Target, Stage 0 sporulation protein A homolog from Eubacteriales: MKIAICDDDKNELFRILSVLADYQTQRNIEFSYKPFDNSTELASNLLQEHYDIYLLDVVMPGLNGIELAKEIRSSDKAADIIFLTSSPEFAVESYTVKASNYLVKPV

Starting design, a 93-residue minibinder: HLTPAERKVQDVFTFVINAVAVYDPGLSPEDLRQLRQVLQAEHDAGRSASEMAQAVVRFLAAAAKRRGDDTPVDEELLAALAERARDMLRLLQ

A model of the two together, with the target as the first chain:
């Protein structure tokens, strides 16, 4: 199982990585994860790799999280997309990309 | 095959390496492999989580210096990285 995390705020990215790593070590579960602090970098990476789960912030410079989710859905209808954001106002749009969940920070 | 305990150690190191790669995108794959070796040596030597986090900070400074990177240090972000590294490394004690 592979998880991609995308958030342009590096400190928030550290926090999410800590949560994932703590869960992994406490449960002794095998999965891999890769952080991206740039949404266009993740979008480009989709040409080479795919992920089972995407943890995305919505408000990001360049390609925002909803636009990034549309890119993901154009090639992967089955992946789980979970938005982790401080911005509750985009919850309706998350439905249009068939997001699995929309979680408002702090989580 | 790694034992569960050995896997836990490597998973914690992987967290540190991923967080470090976010902090300093100028690190090469070889730099990241060297960091894993540093963490392994410190762990084998019985170093505390705090000592190992300081080794990470020293590693970053040395790598930036070798590259000639004069970018001012983001002290707040570095402190956040070091704190999270220390907290995760405490799981190995």
């Amino acid at each position: 199982m592979k998880i991609a995390i995308c958030d342009d705020d590096k400190n928030e990215l550290f926090r999410i990585l800590s949560v994932l790593a703590d869960y992994q070590t406490q449960r002794n579960i095998e999965f891999s994860y890769k952080p991206f602090d740039n949404s266009t970098e993740l979008a480009s990476n989709l040409l080479q790799e795919h992920y089972d789960i995407y943890l995305l912030d919505v408000v990001m410079p360049g390609l925002n999280g909803i636009e990034l989710a549309k890119e993901i859905r154009s090639s992967d209808k089955a992946a789980d997309i979970i938005f982790l954001t401080s911005s509750p106002e985009f919850a309706v749009e998350s439905y249009t990309v068939k997001a699995s969940n929309y979680l408002v920070k702090p989580v | 095959h790694l034992t569960p305990a050995e896997r836990k150690v490597q998973d914690v190191f992987t967290f540190v390496i991923n967080a470090v790669a976010v902090y300093d995108p100028g690190l090469s794959p070889e730099d990241l492999r060297q960091l894993r070796q540093v963490l392994q040596a410190e762990h084998d030597a019985g170093r505390s989580a705090s000592e190992m986090a300081q080794a990470v900070v020293r590693f970053l400074a040395a790598a930036a210096k070798r590259r000639g990177d004069d970018t001012p240090v983001d002290e707040e972000l570095l402190a956040a990285l070091a704190e999270r590294a220390r907290d995760m490394l405490r799981l190995l004690q």

The site centred on the target helix running from Lys10 to Thr25, together with the following loop and the strand carrying Tyr33 and Pro35. Its nonpolar surface included Leu13, Phe14, Leu17 and Ala21. The starting binder approached it with helices 1 and 4. All structures and binding outcomes described here are computational predictions, unsupported by any measured affinity.

In round 1, the binder edit Leu77Glu made predicted binding much weaker. The helix 4 leucine had rested against target Lys10, Asn11 and Phe14, and the variant could not be placed reliably. In the starting arrangement, a carboxylate was probably a poor substitute for nonpolar contact with Phe14.

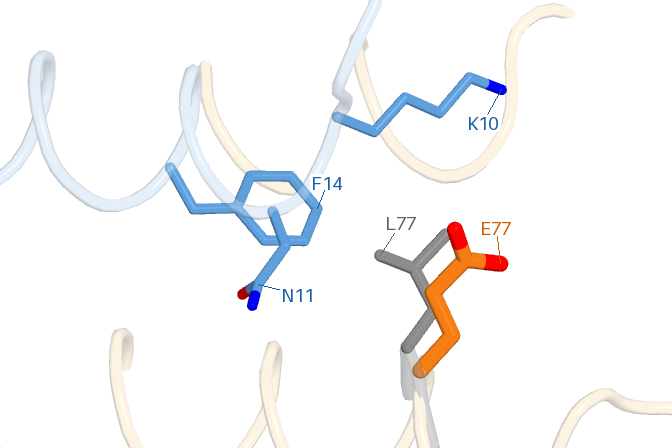
Leu77Glu overlaid on the parent pose near Lys10, Asn11 and Phe14, with the old side chain gray, the new one orange and target residues blue. Only one of the repeated predictions is pictured each time, with dashes for its possible hydrogen bonds; the description keeps to bonds found in a majority of the models.

Round 2 tested Ala19Gly, and computed binding went down sharply. The alanine, in binder helix 1, had touched target Phe14; with glycine, no dependable complex emerged. Losing the methyl group may have both removed that contact and loosened the helix.

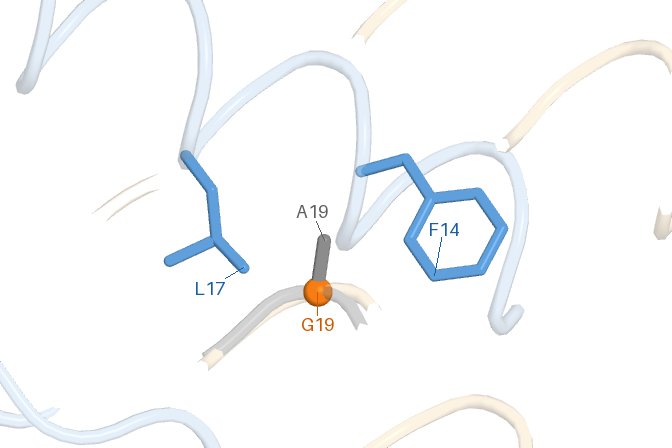
Ala19Gly overlaid on the parent pose near target Phe14 and Leu17.

Round 3 combined Arg7Ile, Lys8Glu and Arg84Gln, which together were predicted to be strongly deleterious. Binder Arg7 had formed a salt bridge with target Glu30, Lys8 had met Thr25, and Arg84 had lain against Phe14 and Arg15. The variant's position was uncertain, and no single edit could be blamed.

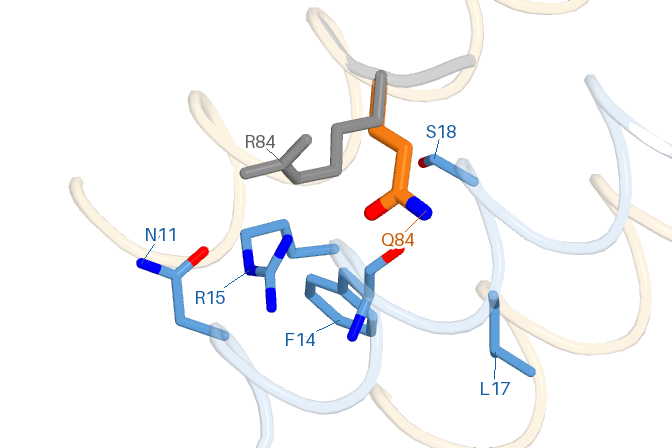
Arg84Gln overlaid on the parent pose near target Phe14 and Arg15.

With Leu91Tyr in round 4, predicted binding was greatly improved. The leucine, near the end of binder helix 4, had only grazed target Asp22 and Thr25. Tyrosine lay against both and against Gln26, and hydrogen-bonded to Asp22 and Gln26. A long ring tipped with a hydroxyl appeared well suited to this polar end of the target helix. The variant became the parent sequence.

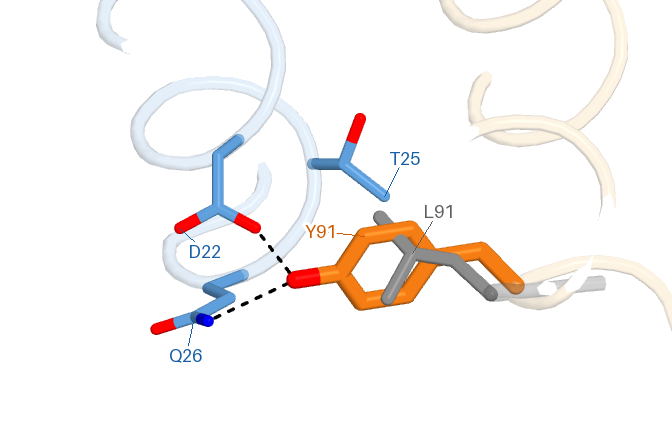
Leu91Tyr beside target Asp22, Thr25 and Gln26.

Round 5 introduced Phe15Arg, and predicted binding was greatly reduced. The ring, on binder helix 1, had covered target Leu17, Ser18 and Ala21. No reliable arrangement was found with arginine, plausibly because a flexible, charged side chain was ill suited to this largely nonpolar patch.

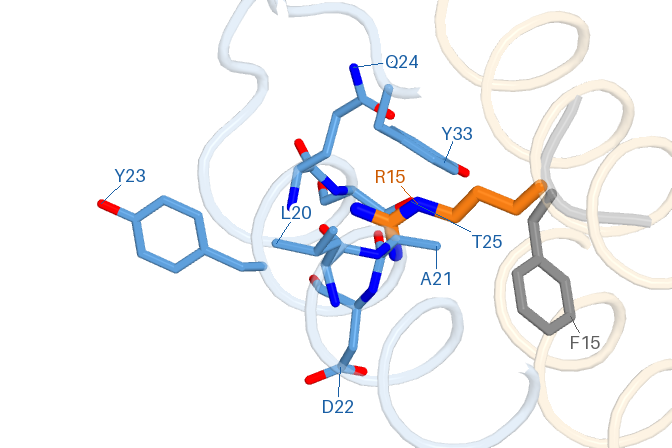
Phe15Arg overlaid on the parent pose near target Ala21, Gln24 and Tyr33.

Arg7Asn, Asn18Phe and Ala80Tyr followed in round 6, and computed binding fell steeply. In the parent sequence, binder Arg7 had hydrogen-bonded to target Asn28 and paired with Glu30, Asn18 had contacted Tyr33 and Pro35, and Ala80 had brushed Asn11 and Phe14. The variant had no well-defined placement. Crowding by the new rings or loss of the arginine contacts could have been responsible.

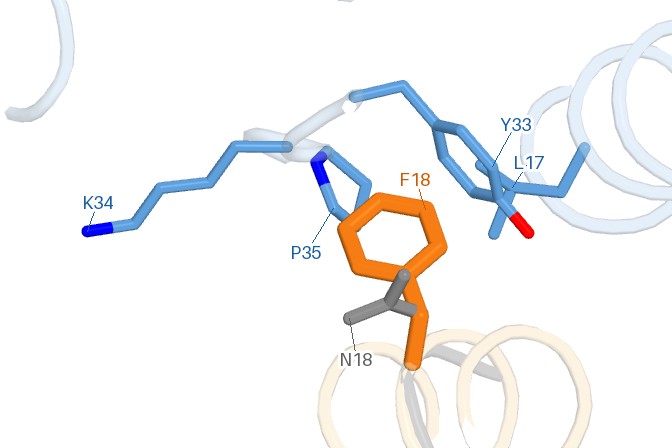
Asn18Phe overlaid on the parent pose near target Tyr33, Lys34 and Pro35.

In round 7, Val22Leu gave weaker predicted binding. Both residues, on binder helix 1, hydrogen-bonded through the backbone to target Lys10 and touched Leu13, Phe14 and Pro35. Leucine gained contact with Asp37 but no longer nestled against Lys10, suggesting that the more compact valine fitted this spot better.

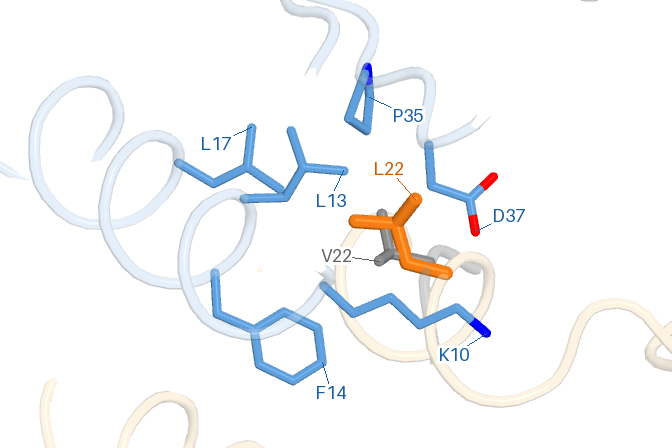
Val22Leu among target Lys10, Leu13, Phe14, Pro35 and Asp37.

Asp87Leu, in round 8, was predicted to be highly deleterious, and the complex was left poorly defined. This helix 4 aspartate had made no persistent contact with the target, so the contacts did not explain the result.

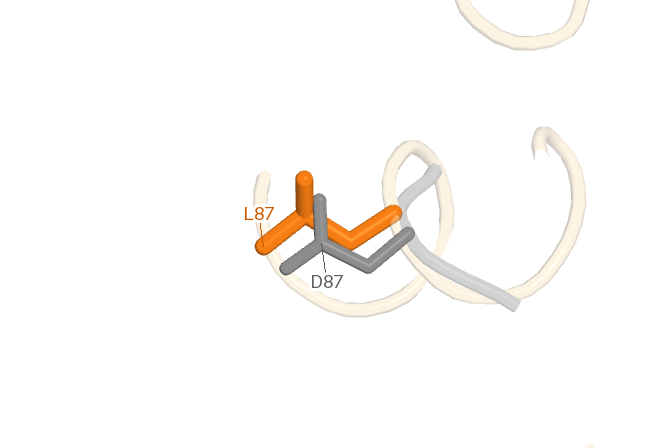
Asp87Leu overlaid on the parent pose, with no target residue close enough to be drawn.

Round 9 brought together Arg7Pro, Lys8Leu and Leu77Gln, and predicted binding was far weaker. The replaced binder residues had engaged target Asn28 and Glu30, Thr25, and the patch around Phe14, respectively. No trustworthy pose was obtained. Proline may also have disturbed helix 1, although its effect was not isolated.

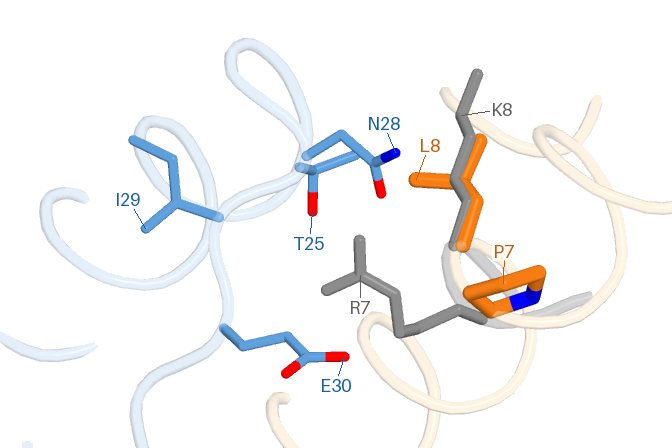
Arg7Pro and Lys8Leu overlaid on the parent pose near target Thr25, Asn28 and Glu30.

In round 10, Asn18Glu, Arg84Ala and Tyr91Leu sent computed binding down by a wide margin. The edits altered the binder residues facing target Tyr33 and Pro35 and facing Phe14 and Arg15, and removed the tyrosine that bonded to Asp22 and Gln26. The variant could not be positioned with confidence. Given round 4, the return to leucine probably contributed.

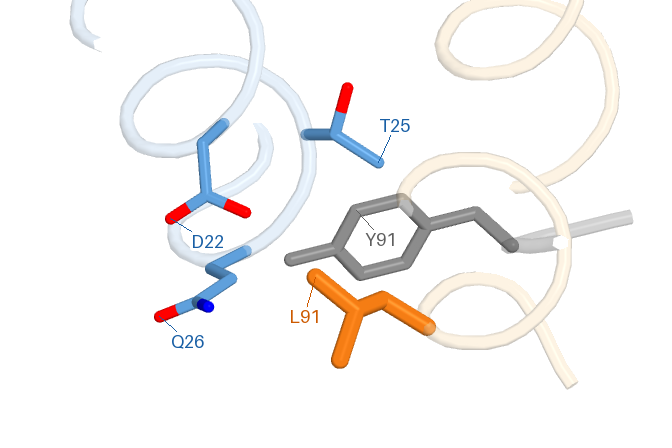
Tyr91Leu overlaid on the parent pose near target Asp22, Thr25 and Gln26.

Asn18Ile was tested alone in round 11, and predicted binding was severely reduced. Binder Asn18 had sat against target Tyr33 and Pro35, whereas isoleucine yielded no convincing complex. With rounds 6 and 10, this suggested that the position favored a short polar side chain over a longer or nonpolar one.

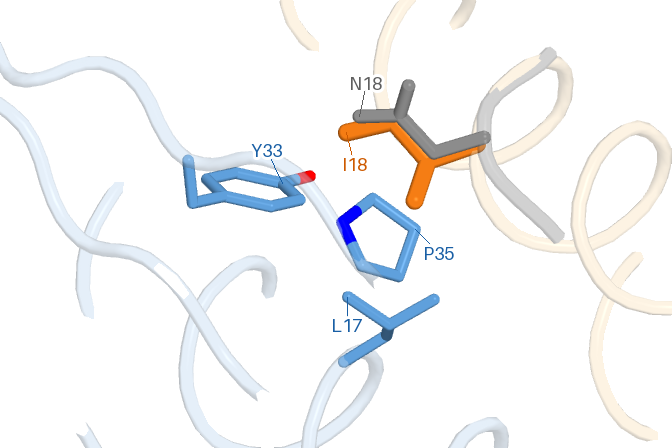
Asn18Ile overlaid on the parent pose near target Leu17, Tyr33 and Pro35.

Round 12 tested Pro4Ser, which was predicted to be essentially neutral. The proline, at the start of binder helix 1, had made glancing contact with target Asn28, and serine hydrogen-bonded to it. Such a peripheral bond may gain little over bonding to water. The edit was not kept.

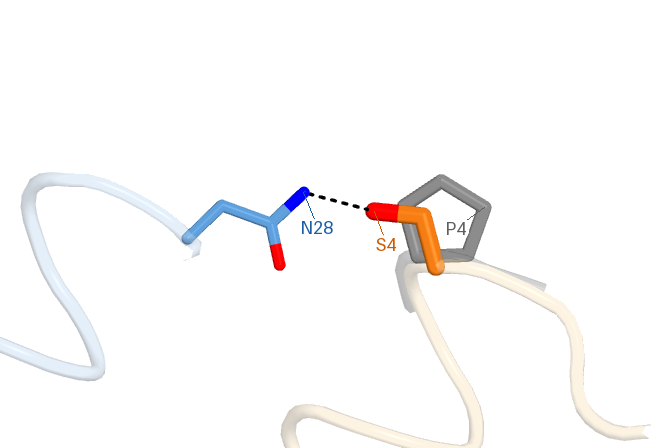
Pro4Ser beside target Asn28.

After Tyr91Asn in round 13, predicted binding was much weaker. Binder Asn91 only skimmed target Asp22 and Thr25, and the tyrosine's hydrogen bonds to Asp22 and Gln26 were gone. Since leucine had also fared poorly, neither polarity nor hydrophobicity seemed sufficient without the reach of the ring.

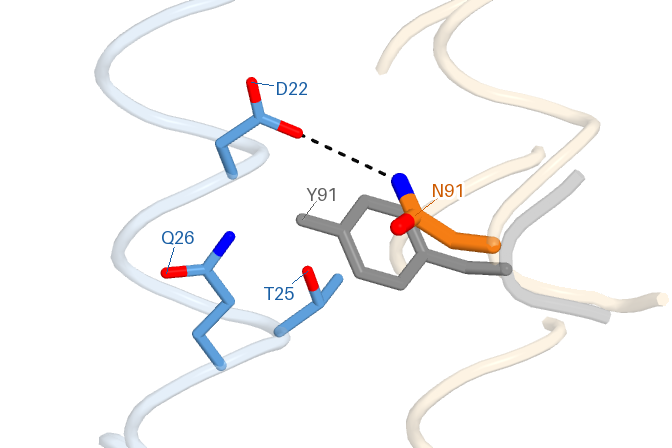
Tyr91Asn beside target Asp22, Thr25 and Gln26.

Round 14 combined Asn18Asp, Leu77Glu and Arg84Ala, and predicted binding was stronger. The binder shifted on the target. Asp18 kept contact with target Pro35, left Tyr33 and formed a salt bridge with Lys34. Glu77 left target Phe14, stayed against Lys10 and made a backbone hydrogen bond with Asn11. Ala84 touched target Phe14 and Ser18, where arginine had touched Phe14 and Arg15. Binder Phe15 now met target Ser32 and Tyr33, while binder Arg7 lost its salt bridge to target Glu30, and binder Asp11 came close to that same acidic residue.

Leu77Glu alone, and Arg84Ala in other company, had accompanied large predicted losses, so their effects appeared to depend on context. The new salt bridge and the smaller residue at binder position 84 may have favored a pose that accommodated the glutamate, but no edit could be credited individually. All three were carried into the parent sequence.

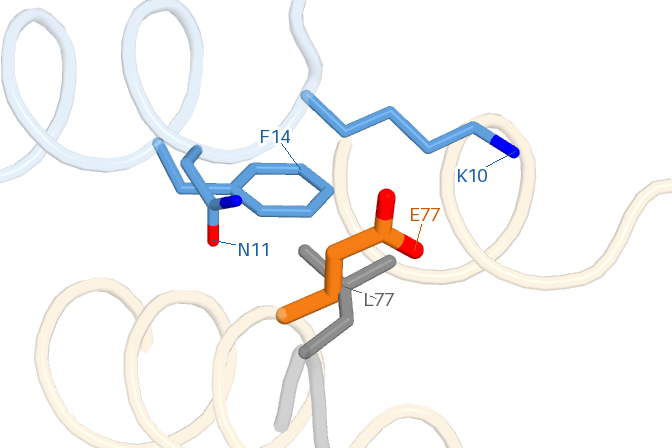
Leu77Glu beside target Lys10, Asn11 and Phe14.

With Asp87Glu in round 15, predicted binding was about unchanged. In the shifted pose, binder Asp87 had hydrogen-bonded to target Ser18. Glutamate still touched Ser18 but lost that bond and approached the like-charged Asp22. Meanwhile, binder Arg90 gained a salt bridge to Asp22, and binder Ala84 exchanged its packing against Ser18 for a backbone hydrogen bond. These changes may have cancelled, and the aspartate was retained.

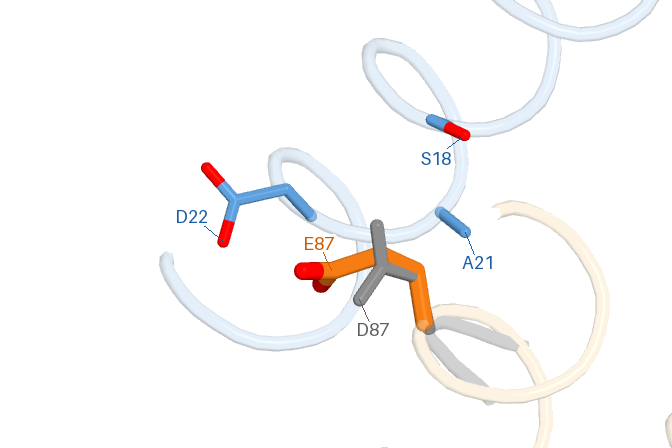
Asp87Glu beside target Ser18, Ala21 and Asp22.

In round 16, Ala80Asn, Met88Leu and Tyr91Ser lowered computed binding. Binder Asn80 kept contact with target Phe14 and added a hydrogen bond to Asn11, and Leu88 touched target Leu17, Ala21 and Tyr33 as methionine had. Ser91, however, scarcely reached target Thr25, whereas tyrosine had lain against Gln24 and Thr25 and bonded to the Ile29 backbone. Losing the ring was the likeliest cause, although small gains elsewhere and the accompanying edits made this uncertain.

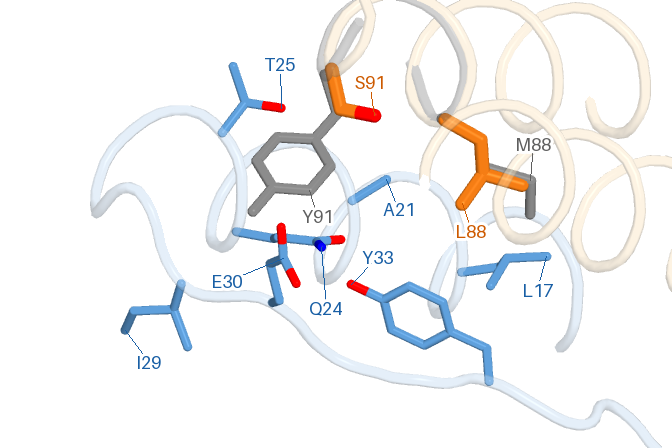
Met88Leu and Tyr91Ser near target Leu17, Ala21, Gln24, Thr25, Ile29 and Tyr33.

Round 17 tested Ala19Arg, and predicted binding was drastically reduced. Binder Ala19 had lightly touched target Phe14, Leu17 and Pro35, and the variant had no credible placement. Arginine was presumably too bulky and too polar for this space. As glycine had also been deleterious in the predictions, the position appeared to need a small residue that supports a helix.

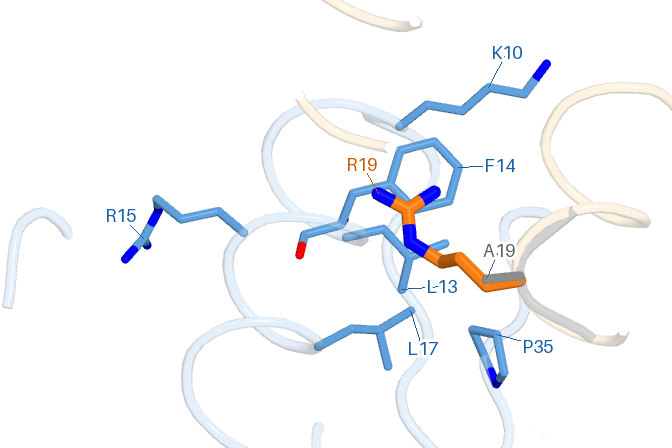
Ala19Arg overlaid on the parent pose near target Phe14, Leu17 and Pro35.

The best design was that of round 14, carrying Asn18Asp, Leu77Glu, Arg84Ala and Leu91Tyr. Its interface was modelled with confidence, and its predicted binding was much stronger than that of the starting design.

Final sequence: HLTPAERKVQDVFTFVIDAVAVYDPGLSPEDLRQLRQVLQAEHDAGRSASEMAQAVVRFLAAAAKRRGDDTPVDEEELAALAEAARDMLRYLQ

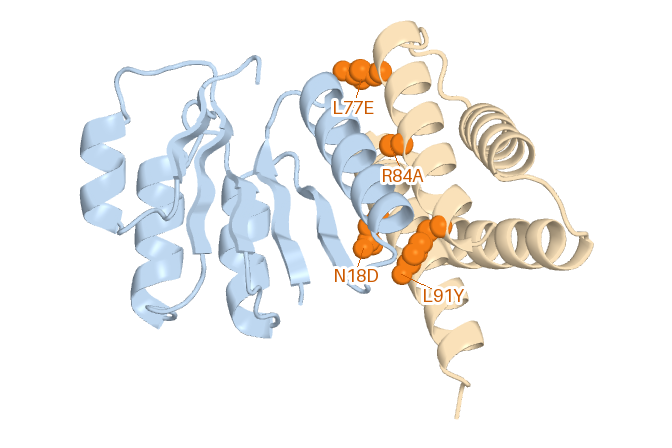
The final complex, with the target pale blue, the binder pale orange and side chains that differ from the start as orange spheres.

Overall, the predictions favored a nonpolar centre with polar contacts at its edges. Binder Val22, Tyr23, Ala80, Leu81 and Ala84 surrounded target Phe14, binder Met88 covered target Leu17, Ala21 and Tyr33, and binder Phe15 lay against the target strand. Of these, position 22 preferred valine to leucine and position 15 preferred its ring to arginine, while nearby position 19 favored alanine. At the edges, the clearest preference was for tyrosine at binder position 91, long enough to pack on target Thr25 and hydrogen-bond beyond it. A short acid at binder position 18, facing target Lys34, was favored together with Glu77 and Ala84, and position 87 accepted either acid. The predictions argued against glycine or arginine at binder position 19, isoleucine at 18, leucine at 87, shorter side chains at 91, and glutamate at 77 introduced on its own.